# Minibinder substitutions at a helical surface of BvgA

The binder covered a largely hydrophobic patch of helices, edged by loops and charged side chains, on the putative virulence transcription regulator BvgA from Pseudomonas. All structures and effects on binding described here were computed, and none was measured.

Target sequence: MRKALIVDDHPFIRRIVRLVLEKANFQVAAETDNGATALDLARSHVPHLIVLDLSMPKLDGLEVLKRLHILGLPIKVLVLTSKGSAFFADRCIRAGAIGFIEKTEDVDALTHAIHRVMSGGIYLNDINANVATAGNDNQSDQQLIKTLSDRELRTLQYLVSGLSNKKISETMLLSEKTVSTYKTRVLNKLNIKSVVYLAEFAKRNNLVE

Starting minibinder, 75 residues: VSFSDLSGFTPEEQYLIAGWRFLSRNPRGQSLIESIERADDDPAVWDRREALLAADPEGYRALRAAHEAVRREQQ

Backbone model:
């Protein structure tokens, strides 16, 4: 029986992911809501599959993914997240993930993704695959977006979702001063004058929703 | 296994599947459920609740049932 690990800070999400994995004949060897614990569990269990949430508190989920990749173990990582965009999907695949699923997709999509990646494929939905190969219309915007760090891109997504600096700092486990620094860096790197214009930029580049 | 045919799932599992489907249509619904459980009196939370309930009352009830079942399993 194949083994899986679930890394997500939402008990409901872990429970439905467990159901899907068990129906796909996985043994769920462990669950955690903590990225450091996830790395330790990956070493000790060497699961066939990890289902990893990017948006956990205290944790840059993309950094966890990079560290998992560096371990060099034969572990497939499938990212499942609530704040996805094609640029995060691209960054996850480059960092060693074999699939990327948004929590807005139907539960059958998770089943299909598991089968796809366990058969040696890569799973991306059509929207993320299309944006990852985006054409001329947003080419200068695409170049600017590539200059954002993973934390800066996450900060952008929270800002345009309407979260205050205080709420962003609580969600990302950063100081409000650090959040303000990331906000300034995002605006400067994108050549955008204020958060008001940031929402339009994000919408036209599929960085939200 | 297909999650389109629910006949092979327990009632609790069916609530989980229905709850996920509601969240896929309403991505802020989980934070809403958590706020309601904390007895949060934020007017924006209650306006969001009313909008979701009006749009999909059966989906909202399924999410509530699924969330409650998970809570019972943890206790």
């Amino acid at each position: 029986m194949r083994k899986a690990l679930i890394v997500d800070d939402h008990p409901f999400i872990r429970r439905i992911v467990r159901l899907v994995l068990e129906k796909a004949n996985f043994q769920v060897a462990a669950e955690t809501d903590n990225g450091a614990t996830a790395l330790d569990l990956a070493r000790s269990h060497v699961p066939h599959l990890i289902v990893l949430d990017l948006s956990m508190p205290k944790l840059d989920g993309l950094e966890v993914l990079k560290r998992l990749h560096i371990l060099g173990l034969p572990i497939k990582v499938l990212v499942l997240t609530s704040k996805g965009s094609a640029f995060f999907a691209d960054r996850c695949i480059r960092a060693g993930a074999i699939g990327f699923i948004e929590k807005t997709e139907d539960v059958d999509a998770l089943t299909h993704a598991i089968h796809r990646v366990m058969s040696g494929g890569i799973y991306l939905n059509d929207i993320n695959a299309n944006v990852a190969t985006a054409g001329n219309d947003n080419q200068s915007d695409q170049q600017l977006i590539k200059t954002l760090s993973d934390r800066e891109l996450r900060t952008l997504q929270y800002l345009v979702s309407g979260l205050s600096n205080k709420k962003i700092s609580e969600t990302m486990l950063l100081s409000e001063k650090t959040v303000s620094t990331y906000k300034t860096r995002v605006l400067n790197k994108l050549n955008i004058k204020s958060v008001v214009y940031l929402a339009e930029f994000a919408k036209r580049n599929n960085l939200v929703e | 296994v297909s999650f389109s045919d629910l006949s092979g799932f327990t009632p609790e599992e069916q609530y989980l599947i229905a709850g996920w489907r509601f969240l896929s249509r309403n991505p802020r619904g989980q934070s809403l459920i958590e706020s309601i459980e904390r007895a949060d009196d934020d007017p924006a939370v209650w306006d969001r609740r009313e909008a979701l309930l009006a749009a999909d009352p059966e989906g909202y009830r399924a999410l509530r049932a699924a969330h409650e079942a998970v809570r019972r399993e943890q206790q």

One target helix supplied Phe12, Ile13, Arg15, Ile16, Leu19, Val20 and Lys23, with His10 in the loop before it. Alongside lay a loop bearing Lys103, Thr104 and Glu105, which led into a helix bearing Val107 and Asp108. Each variant was made from, and compared with, the working design, meaning the best design up to that point.

## 1. Ser24Ala

Taken alone, the Ser24Ala variant was predicted to bind about as tightly as the starting design. In binder helix 1, Ser24 had rested against target Thr104, and alanine touched both Thr104 and Glu105. Nearby polar contacts were reshuffled, with binder Trp20 moving its hydrogen bond from the backbone of target Glu105 to that of Thr104. The serine hydroxyl seemed dispensable, but with no gain, Ser24 stayed.

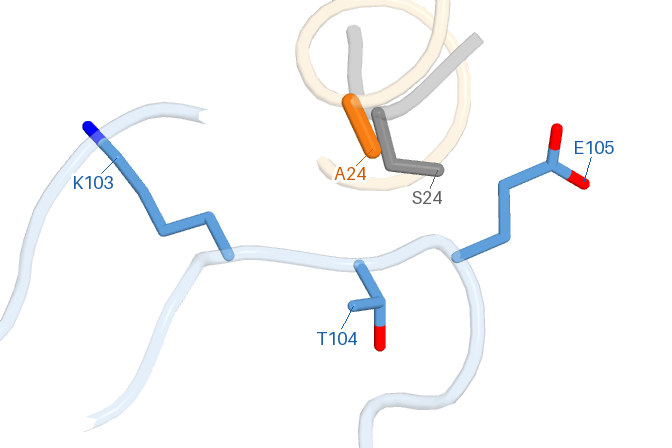
Ser24Ala beside target Lys103, Thr104 and Glu105, with the old side chain in gray, the new one in orange and target residues in blue. Throughout, dashed lines are the polar contacts of just the one model drawn; the discussion ignores those that don't recur across predictions.

## 2. Leu63Phe

There was reason to expect that Leu63Phe made binding stronger, and it entered the working design. Leu63, in binder helix 4, had lain against target Phe12, whereas phenylalanine made no lasting target contact. Elsewhere, binder Tyr15 met Phe12, and binder Glu12 and Glu13 formed salt bridges with target Arg15 and Lys23, respectively. The benefit may have been indirect, with helix 1 engaging more as helix 4 gave up some packing.

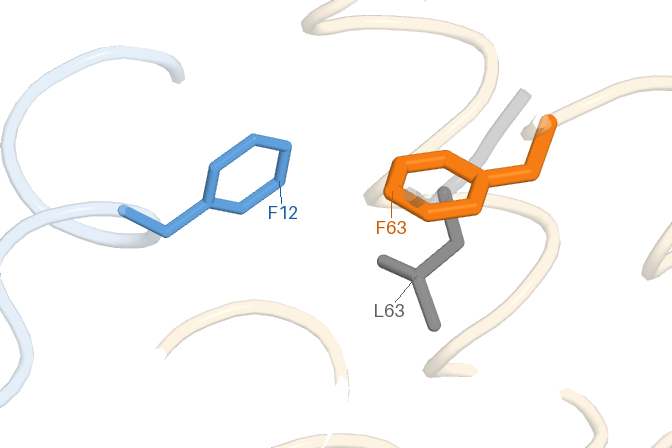
Leu63Phe shown with target Phe12.

## 3. Val1Asp and Gly19Leu

The predicted affinity of the variant combining Val1Asp and Gly19Leu came out far behind the working design, and neither was kept. Val1, at the binder's N-terminus, had leaned on target Lys23, while Gly19 in helix 1 had only grazed target Phe12. The variant could not be placed reliably on the target. Leucine may have crowded the interface, or aspartate may have spoiled a nonpolar contact, but the effects could not be separated.

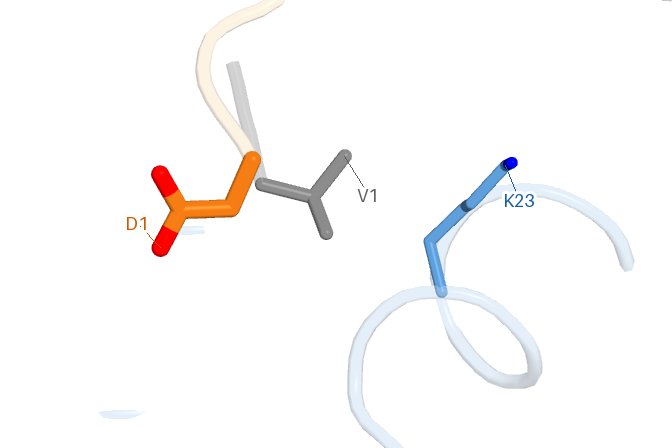
Val1Asp shown with target Lys23.

## 4. Ile17Leu

In silico, the Ile17Leu variant's affinity declined relative to the working design, so Ile17 stayed. Leucine preserved this helix 1 position's contact with target Leu19 and also reached Val107. However, binder Tyr15 left target Phe12, binder Phe3 stopped packing against target Asp108, and binder Arg21 lost its salt bridge to target Asp106. The altered branching perhaps shifted the binder in a way that new helix 2 contacts could not offset.

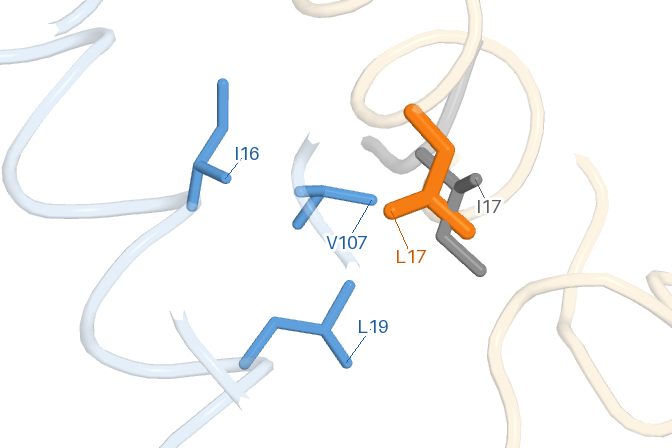
Ile17Leu among target Ile16, Leu19 and Val107.

## 5. Glu34Asp

Against the target, Glu34Asp made for a better predicted binder and was carried forward. Glu34, in binder helix 2, had packed against target His10 and hydrogen-bonded to it, while the shorter aspartate scarcely reached it. Binder Glu37 gained a contact with target Phe12. Shortening the side chain may have let helix 2 settle more comfortably, though the contacts did not clearly explain the gain.

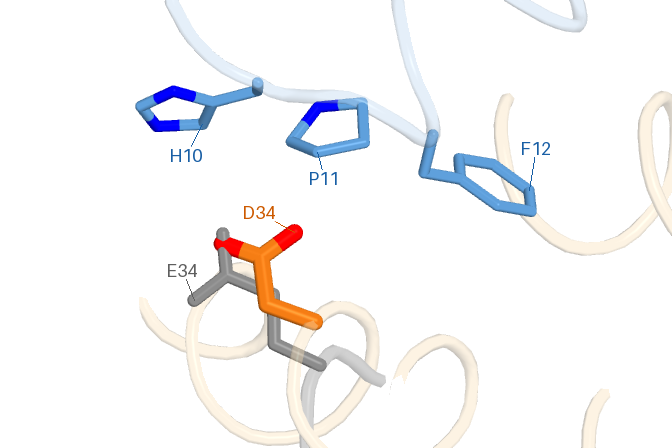
Glu34Asp near target His10, Pro11 and Phe12.

## 6. Trp20Tyr

Taken alone, the Trp20Tyr variant was expected to bind about as tightly as the working design, which kept Trp20. From binder helix 1, tryptophan had contacted target Ile16, Leu80, Lys103 and Val107 and hydrogen-bonded to the Glu105 backbone. Tyrosine retained only Ile16 and Val107 but added Ile13. A smaller aromatic ring apparently covered this hydrophobic site adequately.

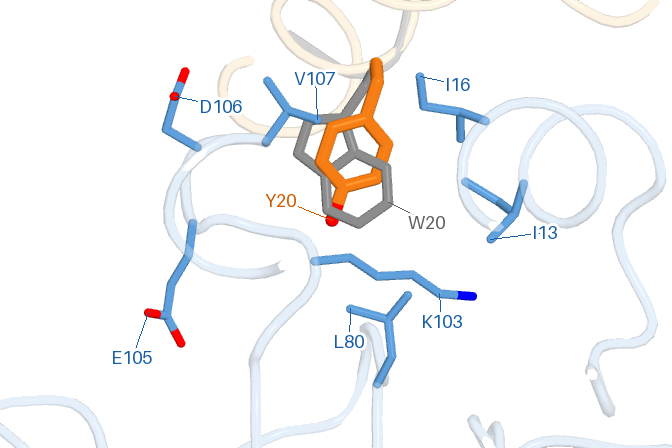
Trp20Tyr surrounded by target residues including Ile13, Ile16, Leu80, Lys103, Glu105 and Val107.

## 7. Phe3Ala

There was reason to expect that Phe3Ala made binding far weaker, and it was dropped. Phe3, in the binder's N-terminal loop, had spanned target Leu19, Val20, Val107 and Asp108. Alanine preserved the backbone hydrogen bond to Asp108 but none of the packing. This suggested that the position's value lay largely in its side chain, with a methyl group too small to replace the ring.

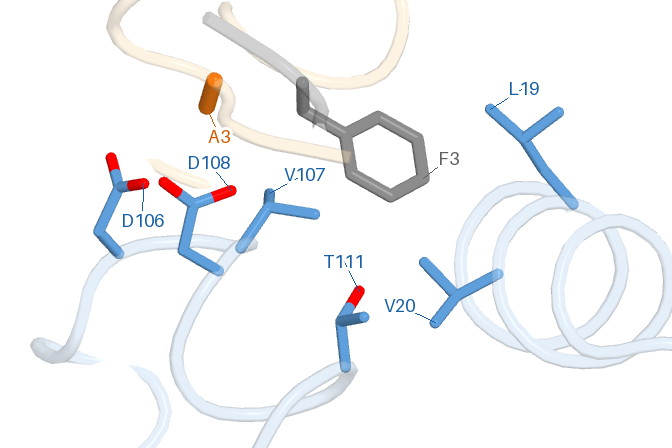
Phe3Ala facing target residues including Leu19, Val20, Val107 and Asp108.

## 8. Phe3Tyr

The computed affinity of the Phe3Tyr variant came out about even with the working design, and Phe3 remained. Tyrosine lost contact with target Leu19 and Val20 but still lay against Val107 and Asp108, with the backbone hydrogen bond intact. Binder Trp20 also picked up target Ile13. Set beside the alanine result, this suggested that an aromatic ring mattered here and that an added hydroxyl was tolerable.

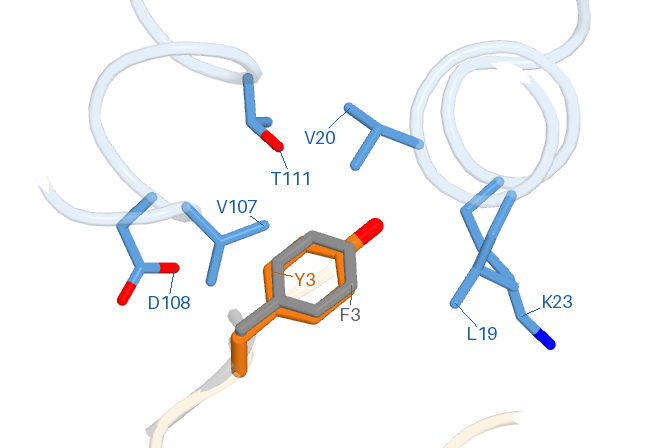
Phe3Tyr with target Leu19, Val20, Lys23, Val107, Asp108 and Thr111.

## 9. Tyr15Trp

In silico, the Tyr15Trp variant's affinity fell below that of the working design, and it was set aside. Both rings at this helix 1 position touched target Phe12, so the larger one found no new partner, while binder Glu37 lost its own contact with Phe12. The bulkier indole may have disturbed the fit of its neighbours around that target ring.

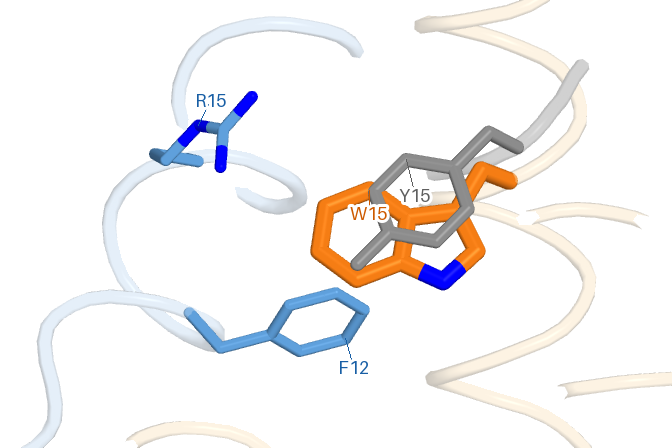
Tyr15Trp next to target Phe12 and Arg15.

## 10. Trp20Tyr and Ser24Thr

Together, Trp20Tyr and Ser24Thr made for a better predicted binder, and both helix 1 substitutions joined the working design. Tyr20 gave up target Leu80, kept Ile16, Lys103 and Val107, and added Ile13 and Thr104, hydrogen-bonding to the backbone of Thr104 instead of Glu105. Thr24 kept serine's contact with Thr104, added Lys103 and bonded to the Glu105 backbone, as did binder Arg21. Binder Ser4 gained a backbone hydrogen bond to target Asp108.

Because Trp20Tyr alone had been neutral, threonine probably tipped the balance, offering a methyl group for packing alongside its hydroxyl. Whether it would have helped without Tyr20 was not tested.

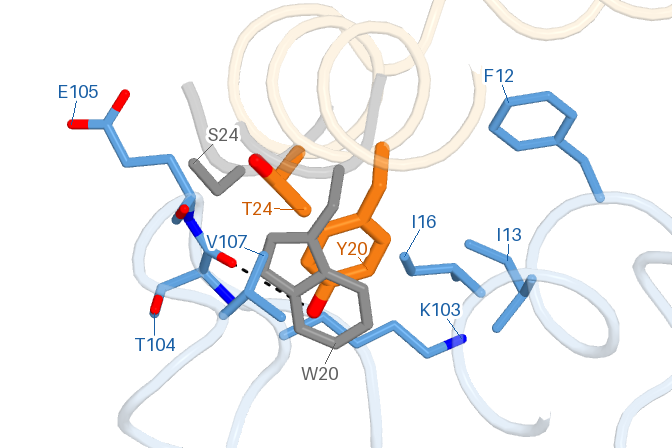
Trp20Tyr and Ser24Thr with target residues including Ile13, Ile16, Lys103, Thr104, Glu105 and Val107.

## 11. Phe3Arg

Taken alone, the Phe3Arg variant was predicted to bind far less tightly than the working design and was discarded. Phenylalanine had nestled among target Leu19, Val20, Lys23, Val107 and Asp108, but arginine found no stable partner. Binder Ser2 and Ser4 lost their hydrogen bonds to Asp108, and binder Ile17 came off Leu19. Despite the nearby aspartate, a flexible cation seemed ill suited to this mostly nonpolar site.

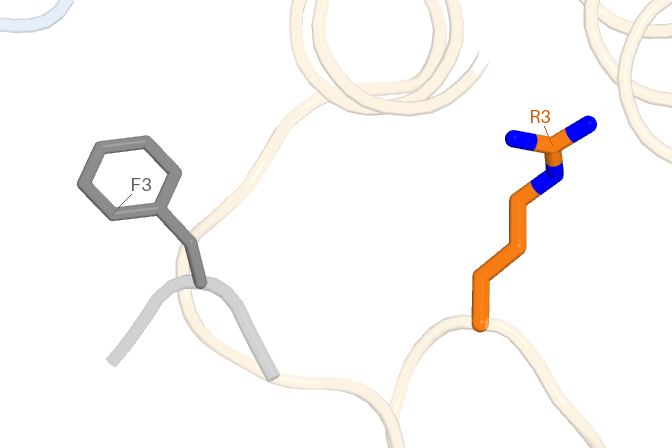
Phe3Arg, with the old binder laid onto the new pose and no target residue near enough to draw.

## 12. Val1Met

There was reason to expect that Val1Met made binding weaker, so Val1 stayed. In this working design, the terminal valine only brushed target Lys23 and Asp108. Methionine settled against Lys23, and binder Glu37 regained target Phe12. These added contacts left the decline unexplained.

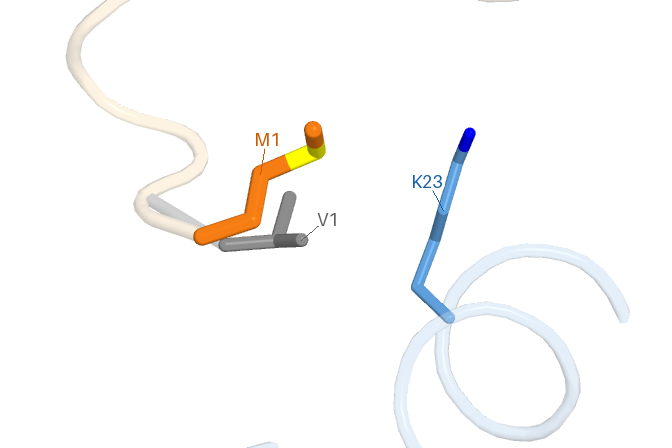
Val1Met beside target Lys23.

## 13. Tyr20Lys

The modelled affinity of the Tyr20Lys variant came out far behind the working design, which kept Tyr20. The ring had linked target Ile13, Ile16 and Val107 with the loop at Lys103 and Thor104. With lysine, no dependable bound arrangement emerged. Replacing a broad aromatic face with a charge that is costly to bury was a likely cause.

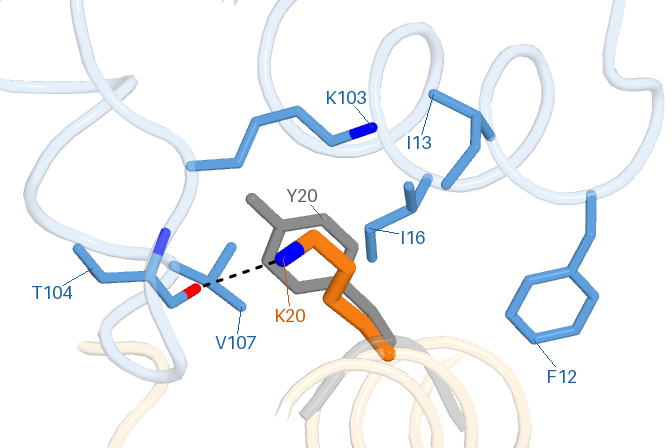
Tyr20Lys among target Phe12, Ile13, Ile16, Lys103, Thr104 and Val107.

## 14. Arg21Tyr and Leu23Ala

In silico, the affinity of the variant with Arg21Tyr and Leu23Ala dropped sharply relative to the working design, and both were rejected. In binder helix 1, Arg21 had lain along target Glu105 and hydrogen-bonded to its backbone, while Leu23 had covered target Ile13. The variant's position on the target was uncertain. Losing the polar link, the hydrophobic cover or both could have been responsible.

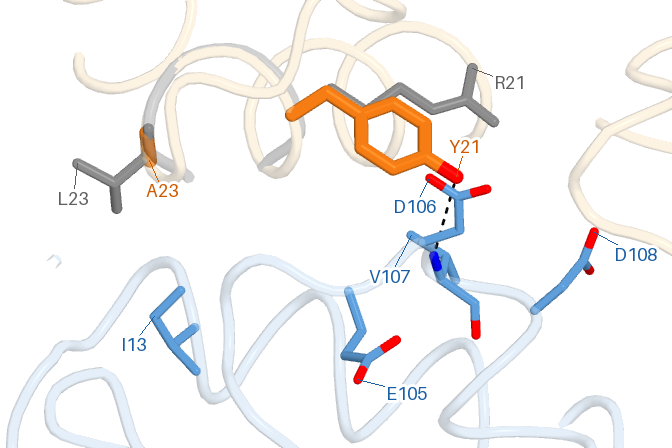
Arg21Tyr and Leu23Ala with target Ile13, Glu105, Asp106, Val107 and Asp108.

## 15. Arg25Val

Against the target, Arg25Val made for a worse predicted binder and was not adopted. Arg25, in binder helix 1, had packed against target Glu105 and formed a salt bridge with it. Valine, short and uncharged, hardly reached that residue. Other contacts held, so the lost pairing with Glu105 was the simplest explanation.

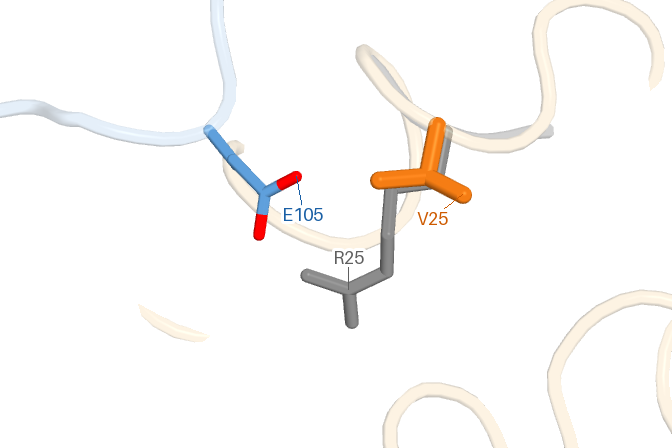
Arg25Val opposite target Glu105.

## 16. Tyr20Asp

Taken alone, the Tyr20Asp variant was expected to bind far less tightly than the working design, and Tyr20 again stayed. Aspartate removed the ring that had sat against target Ile13, Ile16 and Val107, and the complex could not be modelled with confidence. Since either charge fared badly while tryptophan and tyrosine both served, the site appeared to favor a large, neutral aromatic group.

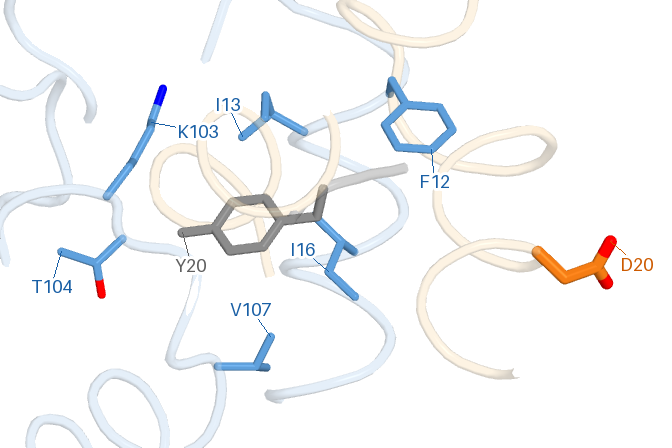
Tyr20Asp laid onto the earlier design's pose, with target Phe12, Ile13, Ile16, Lys103, Thr104 and Val107.

## 17. Phe3Lys

There was reason to expect that Phe3Lys made binding much weaker, and it was not kept. Lysine held none of phenylalanine's contacts around target Leu19, Val20 and Val107, and binder Ser2 and Ser4 lost their hydrogen bonds to target Asp108. As with arginine, removing the ring and adding a charge seemed to loosen the surrounding loop.

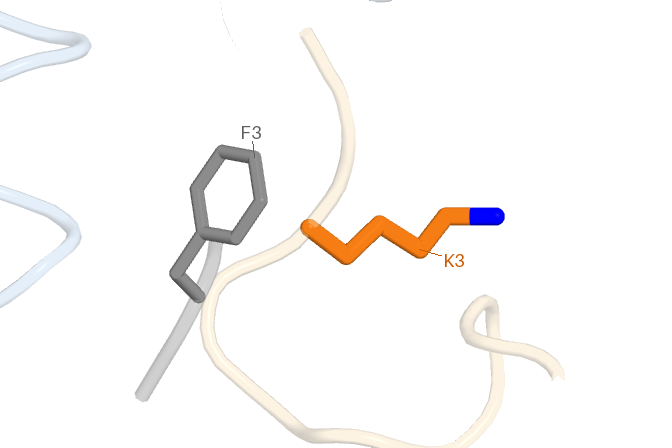
Phe3Lys, with the old binder superposed on the new pose and no target residue within drawing range.

## 18. Phe9Met

The predicted affinity of the Phe9Met variant came out far behind the working design, so Phe9 remained. From the binder's N-terminal loop, Phe9 had rested on target Lys23, whereas methionine made no persistent target contact. The rigid ring may also have braced the loop, since the lost contact alone hardly explained so large a decline.

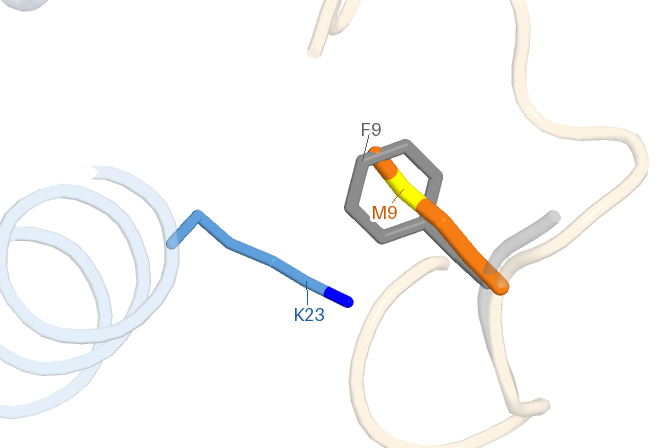
Phe9Met shown with target Lys23.

## The final design

The best design was variant 10, which carried Trp20Tyr, Ser24Thr, Glu34Asp and Leu63Phe. It was predicted to bind far better than the starting design, and its interface was modelled with confidence.

Final sequence: VSFSDLSGFTPEEQYLIAGYRFLTRNPRGQSLIDSIERADDDPAVWDRREALLAADPEGYRAFRAAHEAVRREQQ

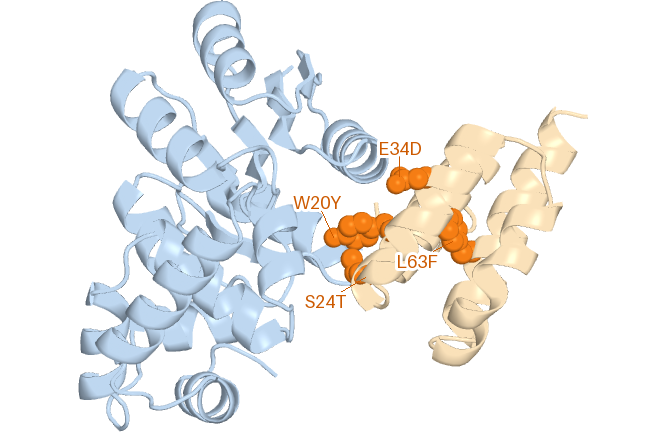
The final complex, with the target in pale blue, the binder in pale orange and side chains that differ from the start as orange spheres.

## What this target wanted from a binder

The predictions favored aromatic anchors at binder positions 3 and 20: phenylalanine or tyrosine at 3, against target Val107 and Asp108, and tyrosine or tryptophan at 20, against target Ile16 and Val107. Tyr20 paired with Thr24 did best, hydrogen-bonding to the target backbone at Thr104 and Glu105.

Around these anchors, they favored binder Phe9 on target Lys23, Ile17 on target Leu19 and Tyr15 on target Phe12. Complementary charges lined the rim, with binder Arg25 facing target Glu105 and binder glutamates facing target Arg15 and Lys23. Binder Asp34 and Phe63 were preferred despite little direct contact.

The predictions argued most strongly against alanine or a positive charge at position 3, either charge at 20 and methionine at 9, as well as Val1Asp with Gly19Leu and Arg21Tyr with Leu23Ala. Extra bulk at 1 or 15, leucine at 17 and valine at 25 were also disfavored.